# Tuning an antibody against the DNA repair protein Vsr

The target is Vsr, a DNA mismatch repair protein from Actinomycetes.

Target sequence: MQANRSRDTKPELALRRAVHARGLRYRVATRPLPALRRTADLVFPRQKVAVFLDGCFWHGCPEHHTKAARNSEYWKAKVRRNRERDVDTTERLTGEGWVVIRFWEHEDPLAAALIVERAVKDRNASR

Starting antibody variable domains: VH: QVQLVQSGSEVKKPGASVKVSCKASGYLLFYHVTSWVRQAPGQGLEWMGWINDVRRKTKYGNNLQGRVTVTTDTSTATAYMEVRSLTSDDTAVYYCARAVDGGFQLSIDVWGQGTLVTVSS VL: DVVMTQSPLSLPVTLGQPASISCRSSQSLDDDDGVDPLNWFQQRPGQSPRRLIYKMKTLSSGVPDRFSGSGSGTTFTLKISRVEAEDVGIYYCMQGLGDRLTFGQGTKVEIK

Folding the sequences together gives this model.
């Protein structure tokens, strides 16, 4: 039996590594729109692609929302605020011509990296 | 500028099928949700379904289960909606629309010009 | 499915006066008050719908600020503070919770 590896890195690092392994250059934790105080997990400024990795617990993932709803009012209020911000951010970026890609933390980072790579290539081809 | 341009009006006989096209410009179709909504003459809006290529999901309205199929062709930036086994009750203006995916909720932000489909014998 | 019920279905209005349209959902759109996935659309005669309001009270870009939305739970209101001639048309509420969309029946606004 294989020895246990060290713990997996947090989902953000897994996505970054998968995207990097595909040869893509990106900025992390950057504002897609300078005037909007919202940061995306990955940003491709030239292609206008913004990638968000949403925590299932804190952003109210449809598959895991029941777990969050059983918690205190503090957690419910935080999920509500995150949902409001997520909708607002997607609306504003889309209105400025950005491709906005959202993944839940439970999604496979290798599969997510393929979608990100496709978005970057699609934007490059439309240039 | 973001725009959705639909195919022209159609006249169909009962029992036939119709496929309406919706060409997107000013954005990349694959990365946005496309929704379809119809409006019978003098009636309100009825949601028919949507397709989300990023999440690999489709969803349909309950009254149309089994008769409606929504698809996309990203190579031509065109979304399609097909209604099979048409009846006179399917006479309506059919709209495509872009929906914003906020995670747990959807909102429609851009509408096509509409396509009139008339079903008569 | 969540049923959306509008009232009134026909609303004759006087230019320069306020107007109000109500929309009721068959179940709560947000249990904790906050982000309600409620939208308002305007359909002028002969035109496609356009979005006026999303998230219950957020005005879409280019929509005049005489329009406002309010509500919570199952009861929602669209208000026009001072009706103008261009406001003639049919108004729809729509819920977008989860993965299904449903519309109200529409409210026809016309000048008296």
């Amino acid at each position: 039996m294989q020895a246990n590896r060290s713990r997996d890195t947090k989902p953000e690092l897994a996505l970054r590594r998968a995207v990097h392994a595909r040869g893509l250059r990106y900025r992390v934790a950057t504002r897609p729109l300078p005037a909007l105080r919202r940061t995306a997990d990955l940003v491709f400024p030239r292609q206008k692609v913004a990638v968000f990795l949403d925590g299932c617990f804190w952003h109210g993932c449809p598959e895991h929302h029941t777990k969050a709803a059983r918690n205190s009012e503090y957690w419910k209020a935080k999920v509500r605020r995150n949902r409001e911000r997520d909708v607002d951010t997607t609306e504003r970026l889309t209105g400025e011509g950005w491709v906005v890609i959202r993944f839940w933390e439970h999604e496979d980072p290798l599969a997510a990296a393929l979608i990100v790579e496709r978005a970057v290539k699609d934007r490059n081809a439309s240039r | 500028q973001v725009q959705l341009v639909q195919s022209g009006s159609e006249v169909k006989k009962p029992g036939a099928s119709v496929k309406v096209s919706c060409k997107a410009s000013g954005y990349l179709l694959f990365y946005h949700v496309t929704s379809w909504v119809r409006q019978a003459p003098g009636q309100g809006l009825e949601w028919m379904g949507w397709i989300n290529d990023v999440r690999r999901k489709t969803k349909y309205g309950n009254n149309l289960q089994g008769r409606v199929t929504v698809t996309t062709d990203t190579s031509t930036a065109t979304a399609y909606m097909e209604v099979r086994s048409l009846t006179s009750d399917d006479t309506a203006v059919y709209y495509c629309a872009r929906a914003v995916d906020g995670g747990f909720q959807l909102s429609i932000d851009v509408w096509g010009q509409g396509t009139l489909v008339t079903v008569s014998s | 499915d969540v049923v959306m019920t509008q009232s009134p279905l026909s609303l004759p209005v006087t230019l320069g006066q306020p107007a109000s349209i109500s929309c009721r959902s068959s179940q709560s759109l947000d249990d904790d008050d906050g982000v309600d996935p409620l939208n308002w659309f305007q359909q002028r005669p002969g035109q496609s719908p356009r979005r006026l309001i999303y998230k219950m009270k957020t005005l879409s870009s280019g929509v005049p600020d005489r329009f406002s939305g309010s509500g919570s739970g199952t009861t929602f209101t669209l208000k026009i503070s001072r009706v103008e001639a261009e406001d003639v048309g049919i108004y729809y509420c729509m819920q977008g919770l989860g993965d299904r969309l449903t519309f109200g029946q529409g409210t026809k606004v016309e000048i008296k």

The site spans two target helices and the strands and loops near them. At the start, the antibody's CDR-H3 loop and light chain meet the helix carrying R83, V87 and E91, while CDR-H1 lies against the helix carrying R118 and D122. Residues are numbered sequentially along each chain, without a standard antibody scheme.

All structures and effects on binding here are computed predictions, not laboratory measurements. Each trial alters the working design, meaning the best so far, and is compared with it.

## 1. Heavy-chain G102K

Q: What happens when heavy-chain G102K puts a lysine into CDR-H3?

A: The replacement is predicted to weaken binding and is dropped. The glycine only grazes target D86 and V87. With lysine, the model cannot place the antibody reliably, so there are no new contacts to interpret. A long, charged side chain may be hard to accommodate here.

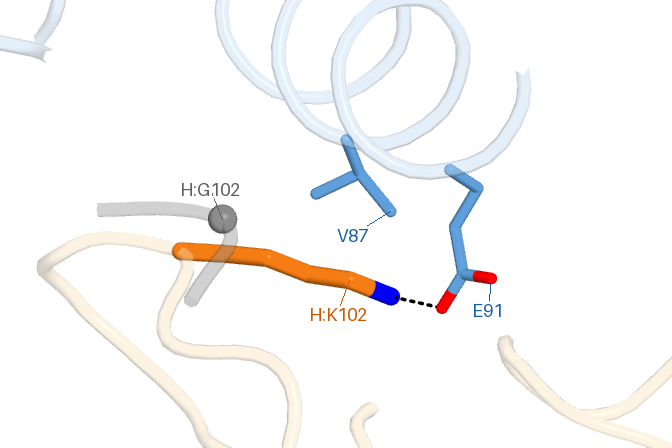
Heavy-chain G102K near target V87 and E91, with the old residue gray, the new one orange and the target's residues blue. Throughout, dashed lines are the polar contacts of just the one model drawn; some don't hold up in repeat predictions, and the text doesn't count them.

## 2. Heavy-chain R55Q

Q: How does heavy-chain R55Q, which removes a charge from CDR-H2, fare?

A: Predicted binding is about the same, and arginine stays. Its salt bridge with target E107 disappears, and glutamine finds no lasting partner. Some packing against target T90, I101 and I115 also goes. The salt bridge appears dispensable in this setting.

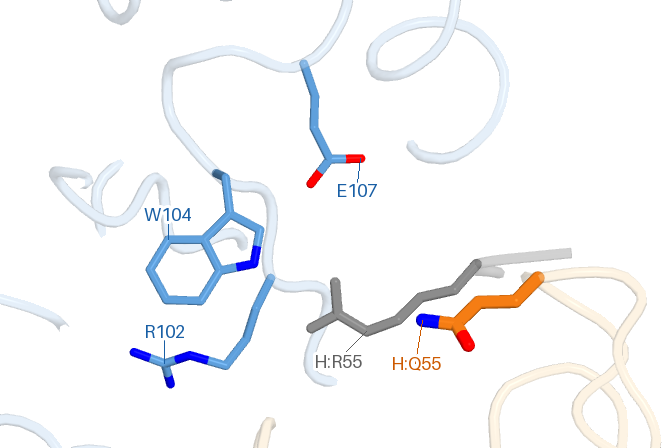
Heavy-chain R55Q with target R102, W104 and E107.

## 3. Heavy-chain V100I

Q: What does one extra carbon do in heavy-chain V100I, in CDR-H3?

A: It is predicted to strengthen binding, and isoleucine enters the working design. Valine rests against target T90 and E91; isoleucine keeps both and reaches T94, a turn further along the helix. That wider nonpolar coverage plausibly outweighs the lost contact between heavy-chain F30 and target I115.

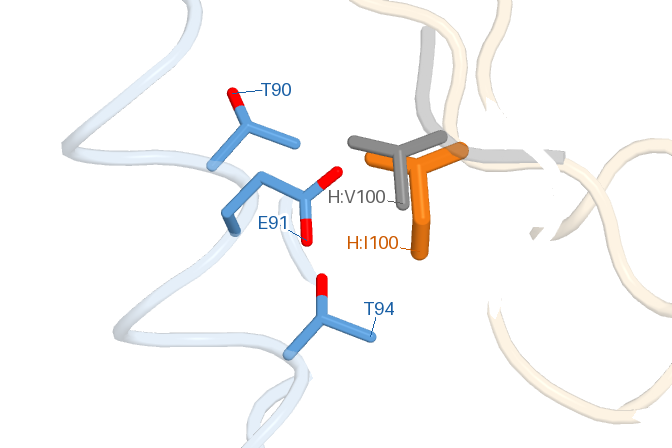
Heavy-chain V100I with target T90, E91 and T94.

## 4. Heavy-chain I100R

Q: What if heavy-chain I100R brings a positive charge to the same position?

A: The variant is far less likely to bind, by the model, so isoleucine remains. Its packing on target T90, E91 and T94 gives way to a complex with no dependable arrangement. Although arginine could in principle pair with E91, its length and charged tip may suit this surface poorly.

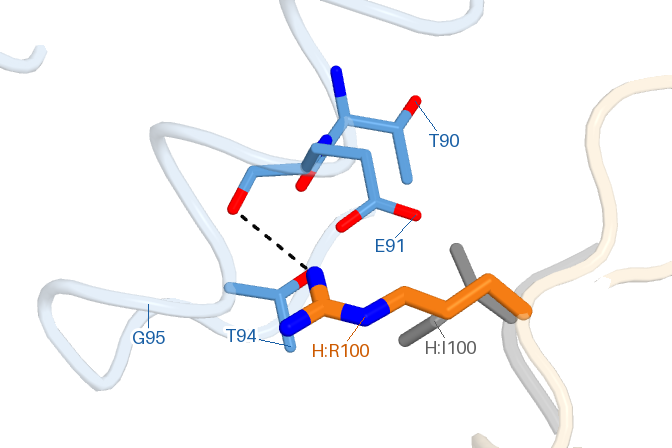
Heavy-chain I100R with target T90, E91, T94 and G95.

## 5. Heavy-chain G103Q

Q: What follows when heavy-chain G103Q adds a polar side chain to CDR-H3?

A: This variant comes out ahead in the prediction and becomes the working design. Glycine merely brushes target P62, whereas glutamine hydrogen-bonds to target D54 and lies against R102 and W104. Light-chain D33 also gains a backbone hydrogen bond to target R83. The benefit probably comes from reaching strand residues that glycine cannot.

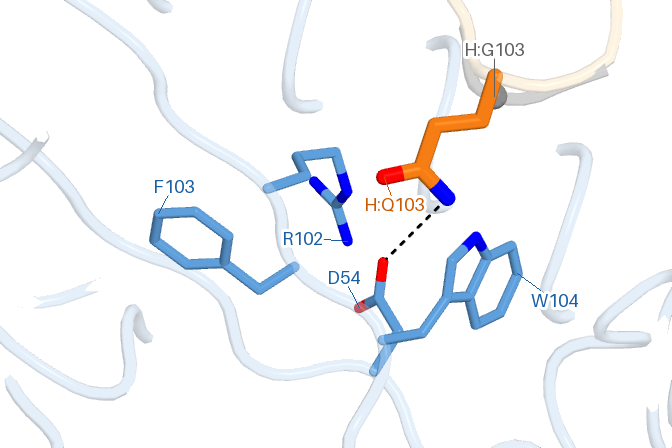
Heavy-chain G103Q with target D54, R102, F103 and W104.

## 6. Heavy-chain I100Y

Q: How does CDR-H3 respond to the aromatic ring of heavy-chain I100Y?

A: The result is a much poorer predicted binder and is set aside. Isoleucine at this stage touches target E91 and T94. Tyrosine contacts T90 and E91 and hydrogen-bonds to E91, but loses T94. The new bond apparently cannot make up for the fit of a compact, branched side chain.

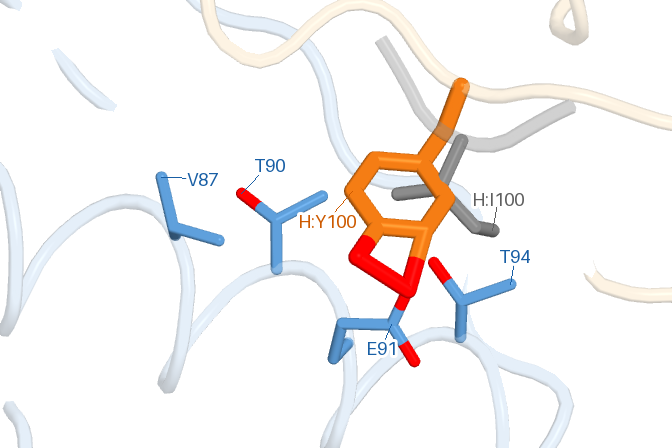
Heavy-chain I100Y with target V87, T90, E91 and T94.

## 7. Light-chain D31Q

Q: What is the effect of light-chain D31Q, an amide for an acid in CDR-L1?

A: The prediction hardly moves, and aspartate stays. A glancing contact with target R83 becomes an equally faint one with R80. Despite the nearby arginines, this position seems too loosely engaged for its charge to matter much.

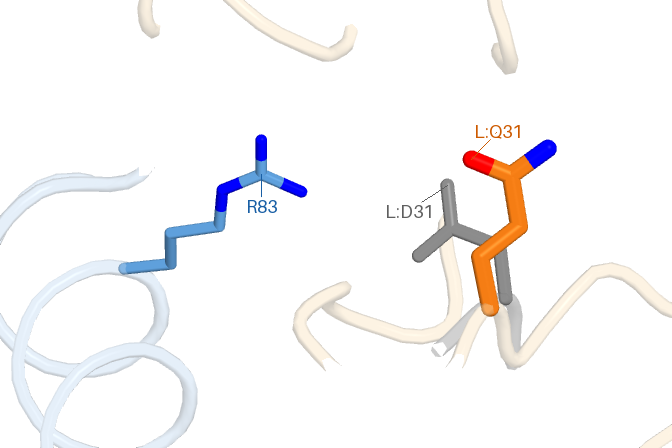
Light-chain D31Q with target R83.

## 8. Heavy-chain D109G

Q: What happens when heavy-chain D109G removes a side chain at the base of CDR-H3?

A: It is predicted to diminish binding and is not kept. Neither residue holds a steady contact with the target, so direct contacts do not explain the result. Elsewhere, heavy-chain Q105 leaves target V87 and light-chain D30 loses its salt bridge with target R80, while heavy-chain I100 and Q103 gain contacts. Glycine may loosen the loop and shift its neighbours.

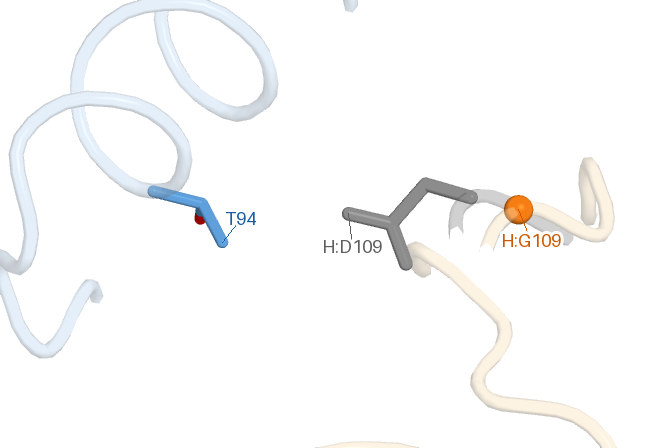
Heavy-chain D109G with target T94.

## 9. Heavy-chain L28S

Q: How does heavy-chain L28S, which makes a CDR-H1 residue small and polar, turn out?

A: It comes out far behind in the prediction, and leucine is retained. Leucine lies along target D122 and R123, while serine makes no stable contact. Light-chain D33 also loses touch with target V79. Even charged residues offer carbon atoms to pack against, and serine is probably too short to use them.

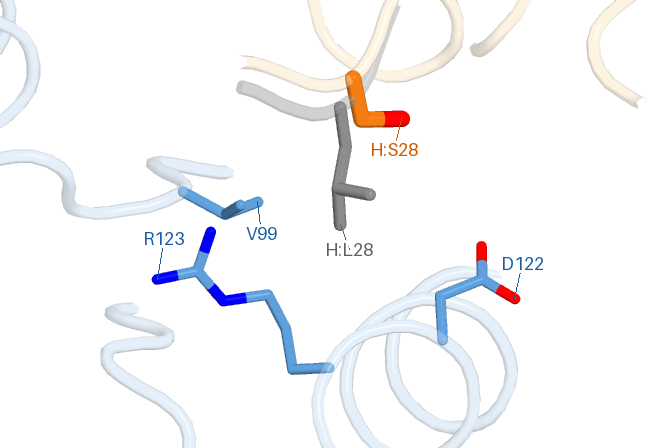
Heavy-chain L28S with target V99, D122 and R123.

## 10. Heavy-chain Y31F

Q: What does heavy-chain Y31F do by taking a hydroxyl out of CDR-H1?

A: It is predicted to boost binding and is carried forward. Tyrosine sits against target V99, R118, A119 and D122, hydrogen-bonding to D122 and to the backbone of R118 and A119. Phenylalanine gives up those bonds and the D122 contact but adds I101, and heavy-chain L28 now reaches target V99. This largely hydrophobic patch seems to prefer a plain ring, perhaps because burying a hydroxyl costs more than its bonds return.

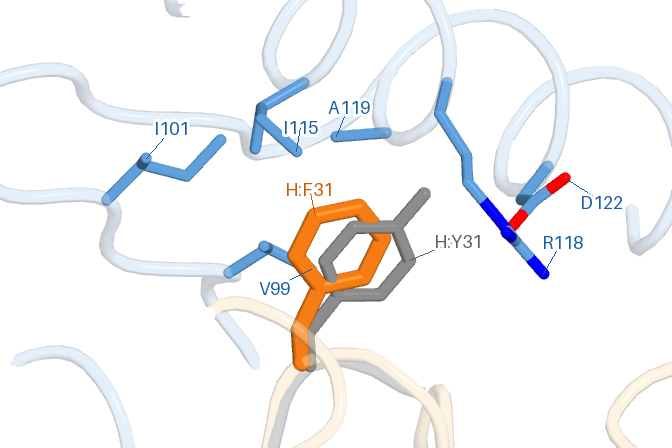
Heavy-chain Y31F with target V99, I101, R118, A119 and D122.

## 11. Heavy-chain I100R

Q: With heavy-chain Q103 and F31 now in place, how does heavy-chain I100R fare?

A: It is predicted to weaken binding sharply, and isoleucine stays. This time arginine is placed, keeping isoleucine's contacts with target E91 and T94 and adding a salt bridge to E91 and a hydrogen bond to its backbone. However, heavy-chain D109 now sits near the like-charged E91, and light-chain D32 loses its salt bridge with target K76. Those shifts, and the cost of stripping water from arginine, may outweigh the new bonds.

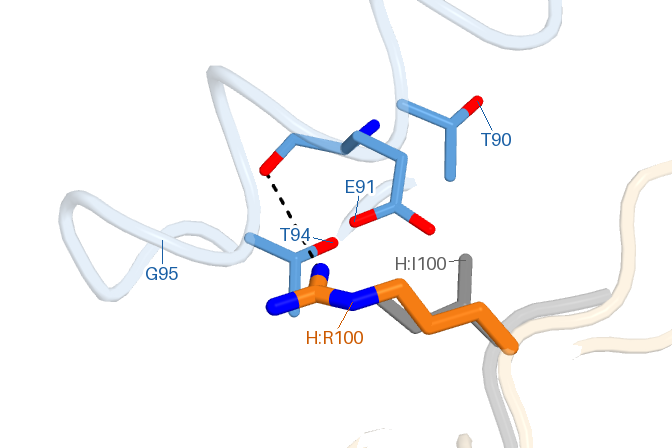
Heavy-chain I100R with target T90, E91, T94 and G95.

## 12. Heavy-chain L28S and F104Q, light-chain D30N and D33L

Q: What comes of combining heavy-chain L28S and F104Q with light-chain D30N and D33L?

A: The set comes out about level in the prediction and is not adopted. On the heavy chain, S28 only skims target D122, where leucine meets V99, D122 and R123. In CDR-H3, Q104 keeps target P62 but loses the ring's contacts with G60, R83 and W104.

In CDR-L1, N30 trades a salt bridge with target R80 for hydrogen bonds. Light-chain L33 loses the salt bridge with target R83, keeps the backbone bond, and settles against G60 and H65. Other contacts shift too. Gains may offset losses, given how L28S fares alone, but no single replacement can be credited.

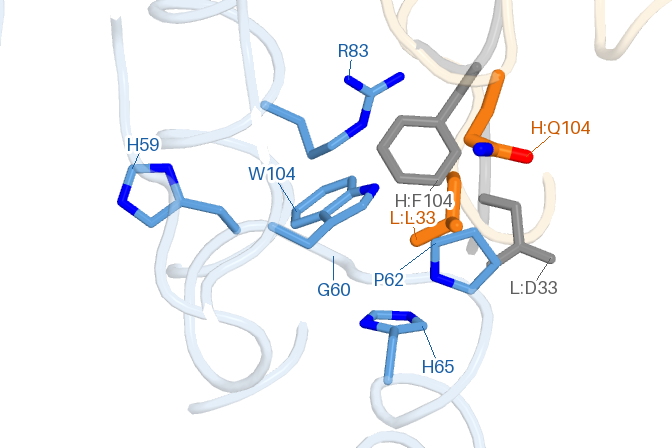
Light-chain D33L and heavy-chain F104Q with target G60, P62, H65, R83 and W104.

## 13. Heavy-chain G102V and F104G, light-chain V35P and D36L

Q: What comes of pairing heavy-chain G102V and F104G in CDR-H3 with light-chain V35P and D36L in CDR-L1?

A: The combination is a better predicted binder, and all four join the working design. Heavy-chain V102 covers target D86, V87 and T90, where glycine scarcely reaches V87. Heavy-chain G104 gives up the ring's packing on target G60, P62, R83 and W104. Light-chain P35 keeps valine's contacts with target R83 and E84, and light-chain L36 loses a faint touch on R80.

Nearby, heavy-chain Q103 gains hydrogen bonds and packing with target R83 while leaving R102, and heavy-chain Q105 leaves target V87. The new valine and the shifted Q103 are plausible contributors, though this trial cannot separate the replacements.

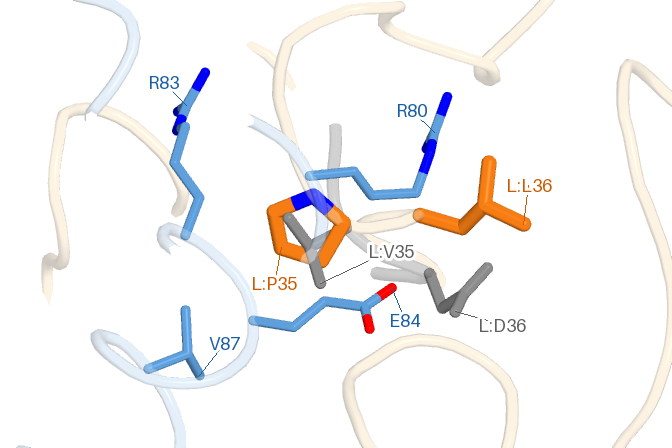
Light-chain V35P and D36L with target R80, R83, E84 and V87.

## 14. Heavy-chain F31L

Q: What happens when heavy-chain F31L swaps one hydrophobic side chain for another in CDR-H1?

A: By the model, the antibody is much less likely to bind, so phenylalanine remains. The ring spans target V99, I101, R118 and A119, whereas leucine reaches only I101. Heavy-chain L28 and F30 pick up contact with A119 without making good the loss. The patch appears to need the breadth of a ring.

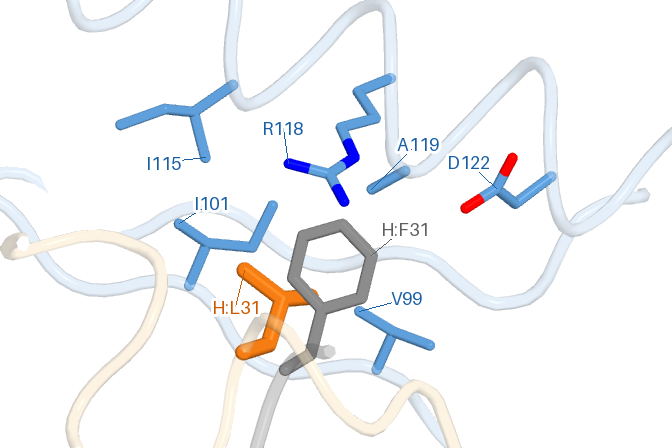
Heavy-chain F31L with target V99, I101, R118 and A119.

## 15. Light-chain D31L

Q: What is the effect of light-chain D31L, a nonpolar replacement in CDR-L1?

A: Predicted binding is essentially unchanged, and the working design stands. Aspartate has no lasting contact here. Leucine hydrogen-bonds to target R80 through its backbone, and light-chain D33 gains target V79, but heavy-chain Q103 loses some of its hold on target R83. As with glutamine, the side chain seems to matter little.

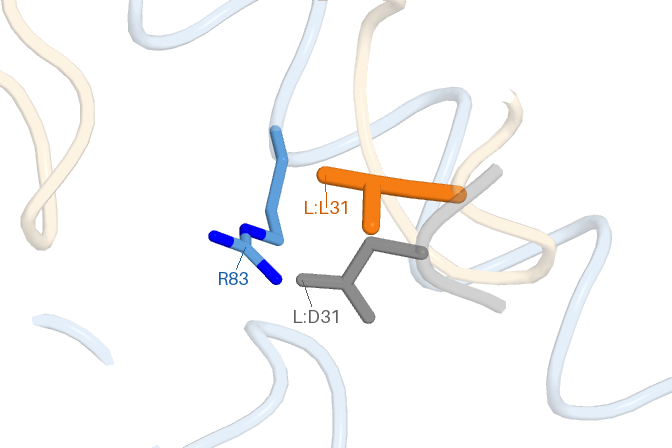
Light-chain D31L with target R83.

## 16. Heavy-chain V102S

Q: How does heavy-chain V102S, which brings a hydroxyl into CDR-H3, turn out?

A: It yields a poorer predicted binder, and valine is kept. Serine holds on to target V87 but loses D86 and T90. Heavy-chain Q103 and light-chain Y54 and K55 also lose contacts along that helix. This single replacement supports the idea that valine's nonpolar bulk contributes in its own right.

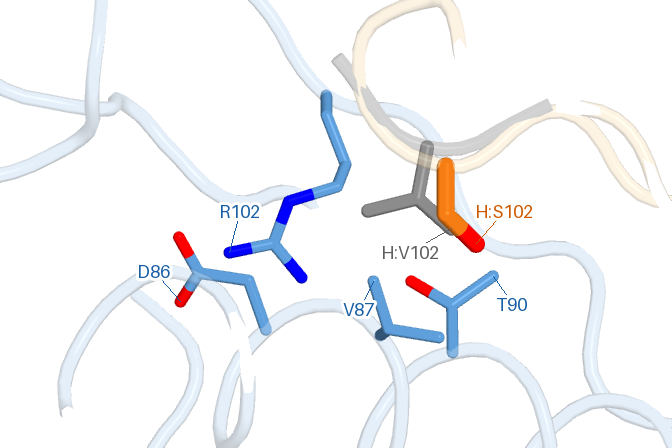
Heavy-chain V102S with target D86, V87, T90 and R102.

## The resulting design and what the target asks for

The best design comes from trial 13. It carries heavy-chain Y31F, V100I, G102V, G103Q and F104G with light-chain V35P and D36L. It is a far better predicted binder than the start, and its interface is modelled with confidence.

Final sequences: VH: QVQLVQSGSEVKKPGASVKVSCKASGYLLFFHVTSWVRQAPGQGLEWMGWINDVRRKTKYGNNLQGRVTVTTDTSTATAYMEVRSLTSDDTAVYYCARAIDVQGQLSIDVWGQGTLVTVSS VL: DVVMTQSPLSLPVTLGQPASISCRSSQSLDDDDGPLPLNWFQQRPGQSPRRLIYKMKTLSSGVPDRFSGSGSGTTFTLKISRVEAEDVGIYYCMQGLGDRLTFGQGTKVEIK

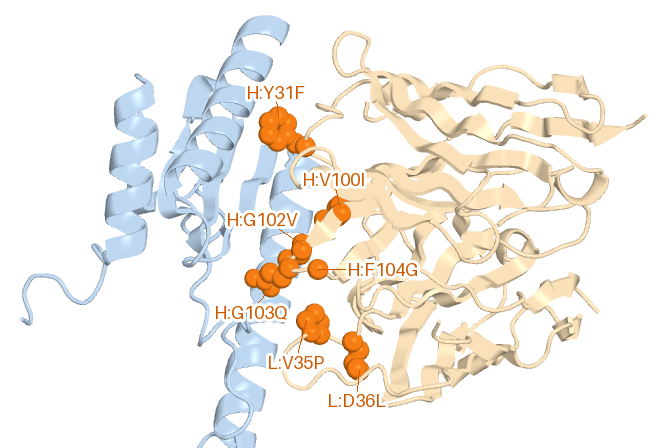
The whole final complex, with the target pale blue, the antibody pale orange and side chains that differ from the start as orange spheres.

In CDR-H1, the predictions favor phenylalanine at heavy-chain 31, against target V99, I101, R118 and A119, with leucine at heavy-chain 28 alongside. In CDR-H3, they favor compact, branched nonpolar residues on the helix from target D86 to T94: isoleucine at heavy-chain 100 and valine at 102. Glutamine at heavy-chain 103 supplies hydrogen bonds to target D54, R83 and D86. Light-chain P35, R51, Y54 and K55 line the same helix, though their individual contributions are untested, while heavy-chain 55 and light-chain 31 tolerate the replacements tried.

The predictions argue against arginine or tyrosine at heavy-chain 100, lysine or serine at 102, leucine at 31, glycine at 109, and serine at 28 as a lone change. Overall, they favor side chains whose shape fits the surface over extra hydrogen bonds or salt bridges gained at the expense of that fit.